# Side-chain replacements in a minibinder against a bS18 acetyltransferase

The surface covered by the binder was built mainly from β-strands and their adjoining loops, with a helix at one edge, and it mixed charged, aliphatic and aromatic side chains. It belonged to the [ribosomal protein bS18]-alanine N-acetyltransferase of a Nocardioidaceae bacterium. All structures and binding outcomes described here were computed, and none was measured.

Target sequence: MRLRTARLDDVPALARLERDCFGDQAWSEAVVQAELADVPGIRYVVIAAEGDSLVGYGVLTVASETADIQRVAVAAGCRRRGTGRRLLAELLHEASRRGCSTVLLELAADNVAARALYAAAGLSTVTARQDYYGPGRDAVVMSRSLDGGTAGSE

Starting 75-residue binder: GYLEFLIKIAKEAIKEFYKYAKENGIKLPNKKSTRIYFHIYVVANLPRPPGATPEEHGKIQEFVIFYFLDVLKKQ

This is the structural model for those sequences.
């Protein structure tokens, strides 16, 4: 498994993976295309590939000193291989390399696996939003400081 | 239009952010800390417009954050 920057010709495969991972919360193909056509300096999209197969991807948006992790998605058959951990590490590394001091993300409160992944990377919950994804489906916001001086040794 | 709607949301968010910071004793000593606190504030507190999906709300948040960066740059 290797990491590389996404290209516009990856859009059909990414849209398929997005639908497989997120169902009715999936980004449309148009949104995926817009994410890949970003202005340099504000967006970073990384692909995890095994040969010609896309097995995961991550999306980072950088706003000066802060960054949002917009997506970490892994194909169902690859979830026990540490692909999500490697994608997250790459996104955190890129945020640090671009001079960010803070990383944030939002996710479903009941997504136990994703919360565990992010907590293991040093993110912690800073707030929750009731019914954000629908009735009874709360969001949590998680955050991490990048100013610890040891983030680059990962 | 839609752009005017987004600008109205951004201007209100900025006003409410400074009010929030003052009420909670959050010090904003420089532009860097102001940008960081505003970003966190928007992600945590920006209301989702009626009928907006979380995806649409996320794009509104992004617009608001970058609008504020531009405002601060012009000071």
């Amino acid at each position: 498994m290797r990491l590389r920057t996404a290209r516009l010709d990856d859009v059909p495969a990414l849209a398929r993976l997005e639908r497989d991972c997120f169902g009715d919360q999936a980004w449309s193909e148009a949104v995926v295309q817009a994410e890949l056509a970003d202005v340099p300096g504000i967006r970073y999209v990384v692909i995890a590939a095994e040969g010609d197969s896309l097995v995961g991807y991550g999306v980072l948006t950088v706003a000066s000193e802060t960054a949002d992790i917009q997506r970490v998605a892994v194909a169902a058959g690859c979830r026990r291989r540490g692909t999500g951990r490697r994608l997250l590490a790459e996104l955190l590394h890129e945020a640090s390399r671009r001079g960010c001091s803070t990383v944030l993300l939002e996710l479903a409160a009941d997504n136990v696996a994703a919360r565990a992944l992010y907590a293991a990377a040093g993110l912690s919950t800073v707030t929750a939003r009731q019914d954000y994804y629908g009735p009874g489906r709360d969001a949590v916001v998680m955050s991490r400081s990048l100013d610890g001086g040891t983030a680059g040794s990962e | 239009g839609y752009l005017e709607f987004l600008i109205k949301i951004a201007k209100e968010a900025i006003k409410e952010f400074y009010k929030y910071a003052k009420e909670n004793g959050i010090k904003l000593p420089n532009k860097k800390s102001t940008r960081i606190y505003f970003h966190i504030y928007v992600v945590a507190n920006l209301p989702r417009p009626p009928g907006a999906t979380p995806e649409e709300h996320g794009k509104i948040q992004e617009f608001v954050i970058f609008y504020f960066l531009d405002v601060l740059k012009k000071q």

Each round altered the running best, initially this starting binder, and was compared with it.

## R48K

The binder's loop residue R48 lay against target Y132 and hydrogen-bonded to its backbone. After R48K, the modelled interface was far more stable, and the replacement was carried forward. Lysine kept the packing but lost the hydrogen bond, so the contacts did not explain the gain.

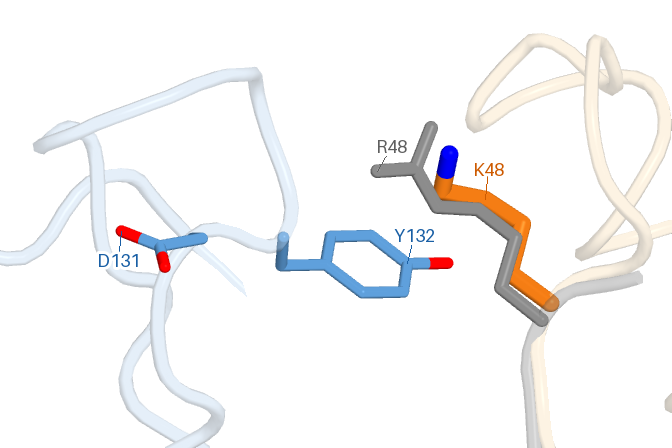
R48K beside target D131 and Y132, with the old side chain gray, the new one orange and target residues blue. Only one of the repeated predictions is pictured each time, with dashes for its possible hydrogen bonds; the discussion ignores those that don't recur across predictions.

## N45F

N45, in the binder's second helix, only grazed target R129. N45F brought a large predicted loss in affinity and was discarded. The variant could not be placed reliably on the target, perhaps because this margin lacked room for a ring.

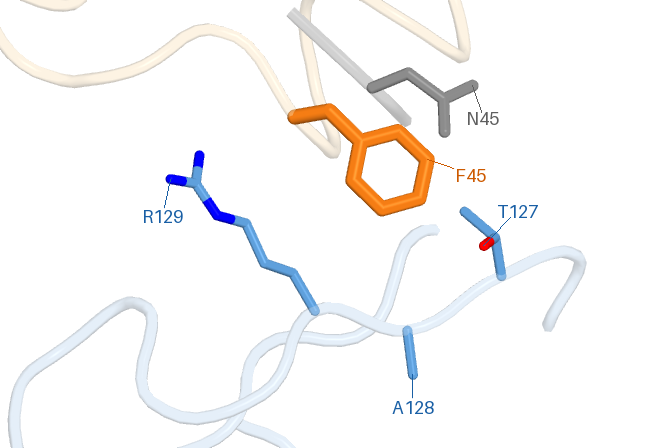
N45F near target T127, A128 and R129.

## K59F

K59, in the binder's third helix, formed a salt bridge with target E35 while lying near the similarly charged R43. K59F was predicted to bind far worse than the running best and was dropped. No dependable complex emerged, suggesting that the salt bridge outweighed any repulsion.

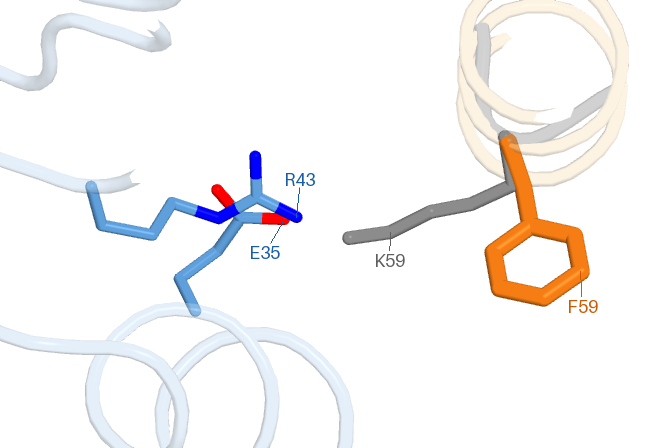
K59F, overlaid on the earlier pose, with target E35 and R43.

## H39W

H39, in the second helix, packed against target T66, D68 and L104 and hydrogen-bonded to D68. H39W sharply reduced computed engagement and was rejected. Its placement was uncertain; the larger indole probably could not reproduce histidine's fit and hydrogen-bond geometry.

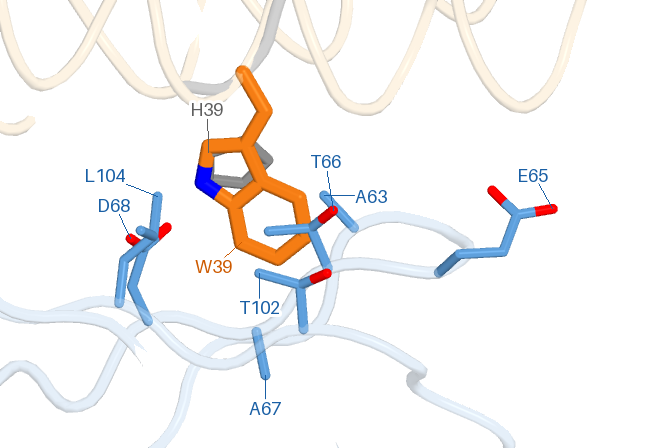
H39W, overlaid on the earlier pose, with target residues including T66, D68 and L104.

## E62M

E62, in the third helix, made a salt bridge with target R43. In the predictions, E62M seemed strongly unfavorable to binding and was not kept. The complex was poorly defined, plausibly because neutral methionine left the arginine without its partner.

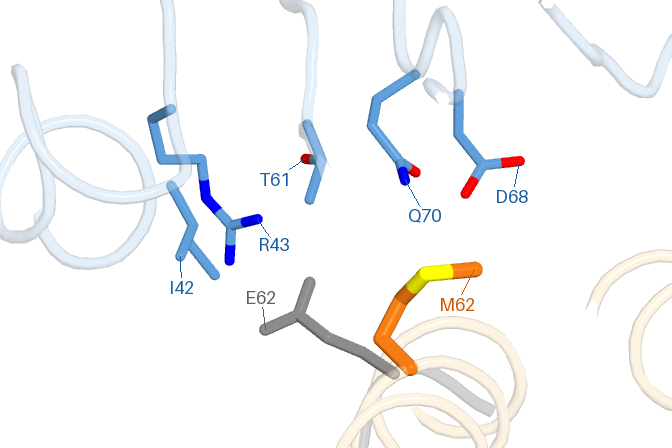
E62M, overlaid on the earlier pose, with target residues including I42 and R43.

## I36H

I36, in the second helix, rested against target E65. After I36H, the modelled interface was far less stable, and isoleucine stayed. Histidine packed on target T102 instead, and the polar ring may have been a poor substitute for aliphatic contact with the stem of E65.

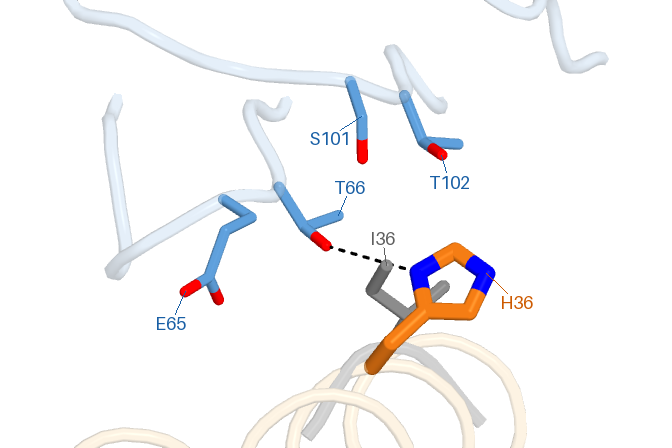
I36H with target E65, T66, S101 and T102.

## P54E

P54, in the third helix, packed against target Y132 and Y133. P54E showed a steep fall in predicted affinity and was abandoned. No convincing binding mode was found. Proline's compact, rigid ring likely suited these aromatic side chains better than a flexible acid.

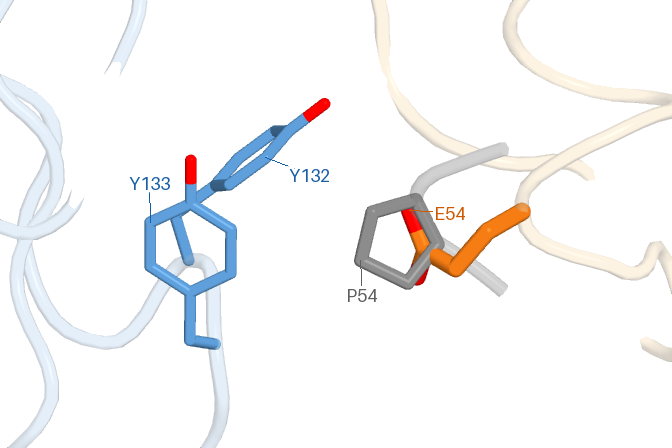
P54E beside target Y132 and Y133.

## E62N

The binder's E62, still paired with target R43, was next replaced by asparagine. E62N was expected to bind much worse than the running best and was set aside. It too lacked a reliable pose. With both polar and nonpolar neutral residues faring badly, the negative charge appeared to matter.

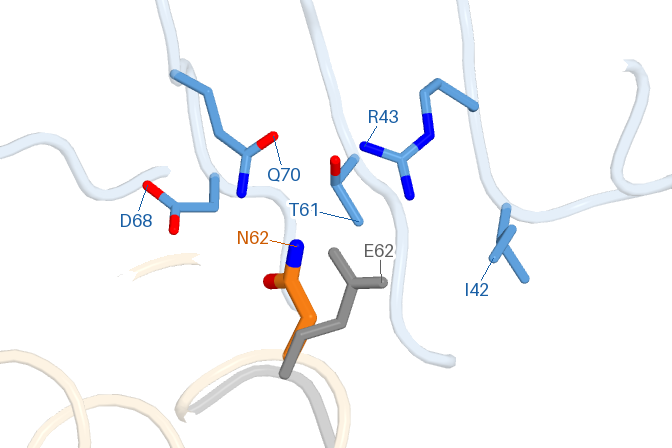
E62N with target I42, R43, T61, D68 and Q70.

## I65L

I65, in the third helix, barely reached target A63. I65L greatly weakened modelled engagement and was not retained. The binder's position became uncertain, which so slight a contact did not explain.

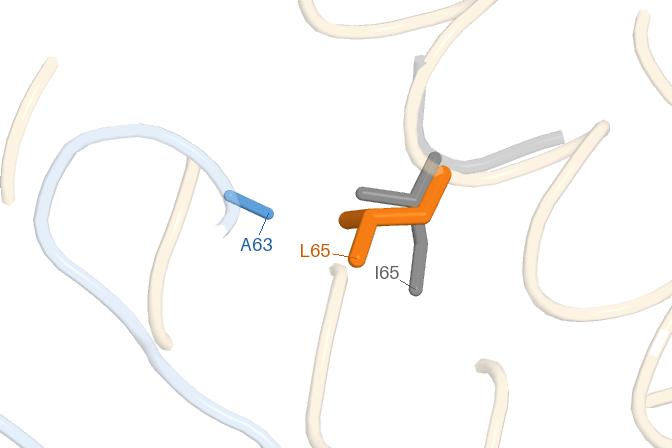
I65L near target A63.

## K32I, E55D and L69F

K32, in the second helix, packed on target E65; in the third, E55 touched target W27 and L69 covered A63 and S64. Together, K32I, E55D and L69F appeared highly unfavorable to predicted binding, and all were discarded. No trustworthy complex resulted. Lost charge, shorter reach or added bulk could each have contributed.

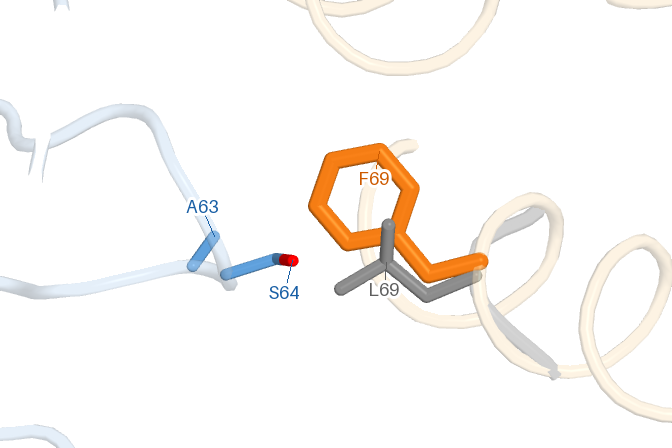
L69F, overlaid on the earlier pose, with target A63 and S64.

## Q61R

Q61, in the third helix, only skirted target E106, R129 and Y132. After Q61R, the computed interface was more stable, and the variant became the running best. Arginine formed a salt bridge with E106 and a hydrogen bond to Y132. Its reach and charge apparently compensated for the nearby positive R129 and for binder V43 losing contact with E106.

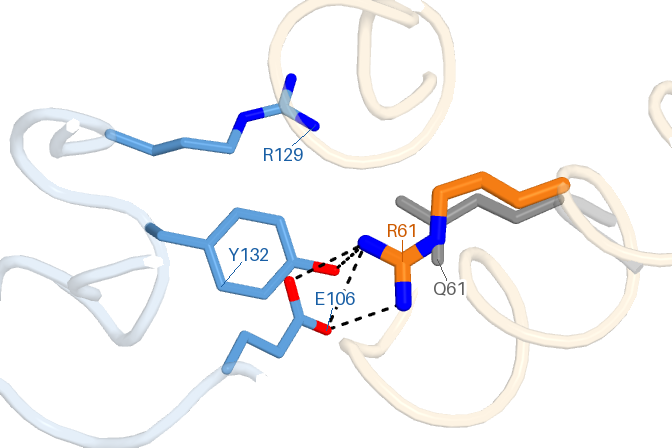
Q61R with target E106, R129 and Y132.

## V43I

The binder's V43, in the second helix, packed on target L104 and V141 and made a backbone hydrogen bond to R129. V43I roughly matched the running best in predicted affinity, so valine remained. Isoleucine preserved these contacts, although binder H39 stopped packing on L104. The extra methylene seemed tolerated without adding anything.

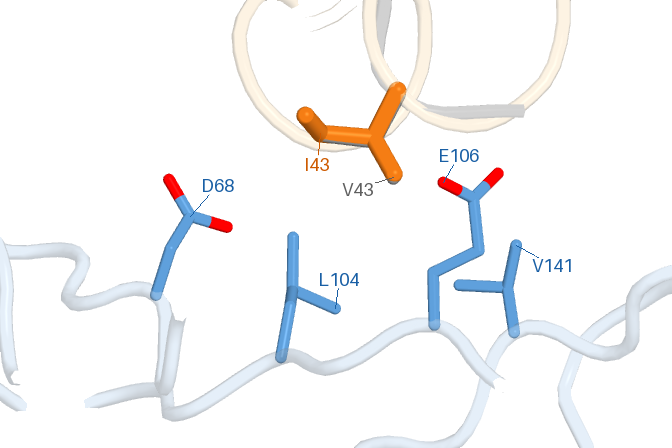
V43I with target D68, L104, E106 and V141.

## R35P

R35, in the second helix, hydrogen-bonded to target S64 and formed a salt bridge with E65. R35P was predicted to bind worse than the running best and was dropped. Proline made no persistent target contact, and binder V43 lost its packing on L104 and R61 its hydrogen bond to Y132. Besides removing arginine's interactions, proline may have distorted the helix.

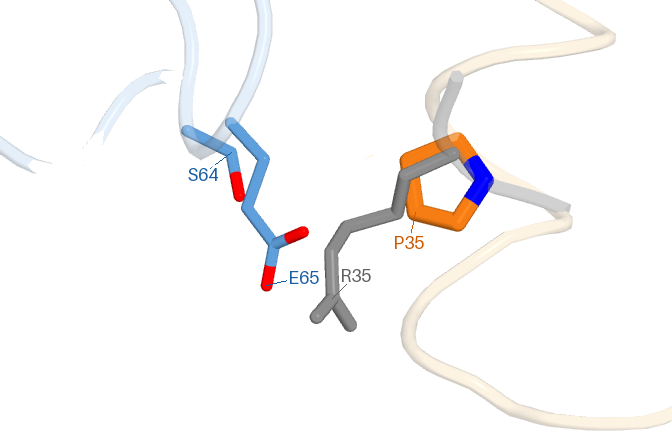
R35P beside target S64 and E65.

## L3K, I40T and E55Y

L3, in the first helix, had no lasting target contact, whereas I40, in the second, packed on target L104 and E55 on target V31. Combined, L3K, I40T and E55Y improved computed engagement, and all were carried forward. K3 stayed off the interface and T40 still touched L104. Y55 packed on target W27, V31 and E35 and hydrogen-bonded to E35, while binder K32 gained a hydrogen bond to target S101. Tyrosine's ring and hydroxyl plausibly suited this mixed patch, but no replacement could be credited individually.

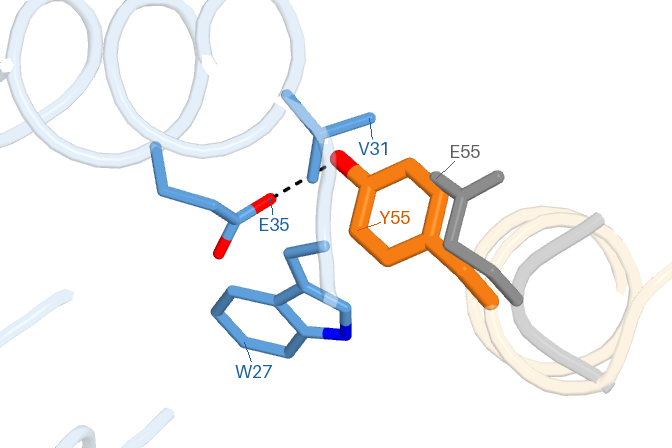
E55Y with target W27, V31 and E35.

## L46F

The binder's loop residue L46 made a backbone hydrogen bond to target R129. L46F seemed inconsequential for predicted binding, and leucine was retained. The bond survived, as might be expected of a main-chain interaction, although binder K32 lost its bond to S101 and T40 its contact with L104.

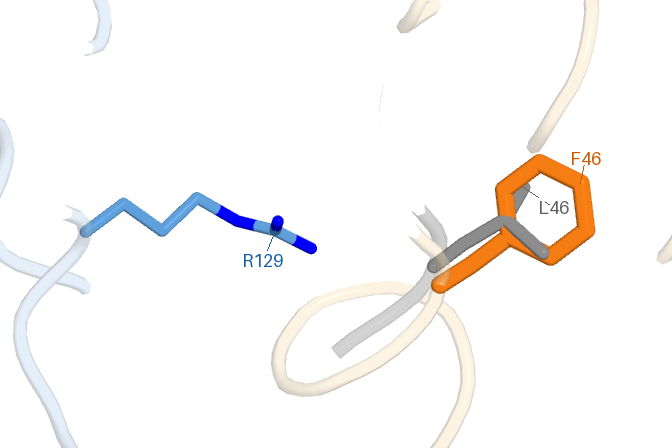
L46F beside target R129.

## R35K, H39F and L46P

Binder R35 engaged target S64 and E65, H39 sat against T66, D68 and L104, and L46 bonded through its backbone to R129. After R35K, H39F and L46P, the modelled interface was far less stable, and the set was rejected. The binder could not be positioned with confidence. Phenylalanine could not hydrogen-bond to D68, lysine offered fewer donors than arginine, and proline constrained the loop, but their effects could not be separated.

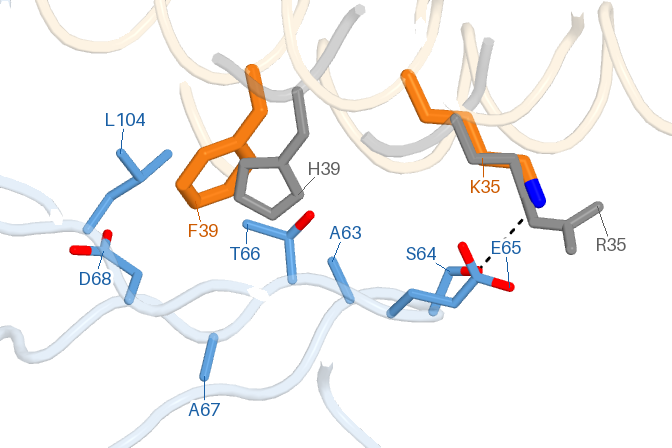
H39F and R35K with target residues including S64, E65, D68 and L104.

## The resulting design

The best design overall carried L3K, I40T, R48K, E55Y and Q61R. It had a confidently modelled interface and was predicted to bind far better than the starting binder.

Final sequence: GYKEFLIKIAKEAIKEFYKYAKENGIKLPNKKSTRIYFHTYVVANLPKPPGATPYEHGKIREFVIFYFLDVLKKQ

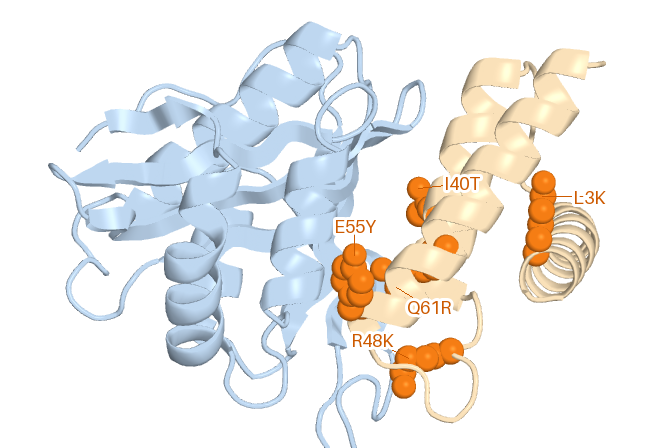
The final complex, with the target pale blue, the binder pale orange and side chains differing from the start as orange spheres.

## What the target wanted from a binder

The predictions favored complementary charges: binder R35 against target E65, K59 against E35, R61 against E106 and E62 against R43. They also favored histidine at binder position 39, bonded to target D68, and aliphatic residues at 36 and 43, with valine or isoleucine serving at the latter.

Around target Y132, the preferred binder residues were P54 and K48, alongside the untested H57. Binder F66, also untested, and L69 covered target A63. Tyrosine at 55 fitted the patch of W27, V31 and E35, though it was assessed only in combination, and position 46 accepted leucine or phenylalanine.

The predictions argued against neutralizing binder positions 59 or 62, placing larger rings at 39 or 45, and introducing proline at 35, histidine at 36 or an acid at 54. Even leucine for isoleucine at 65 was disfavored, so a marginal contact did not make a position safe to change.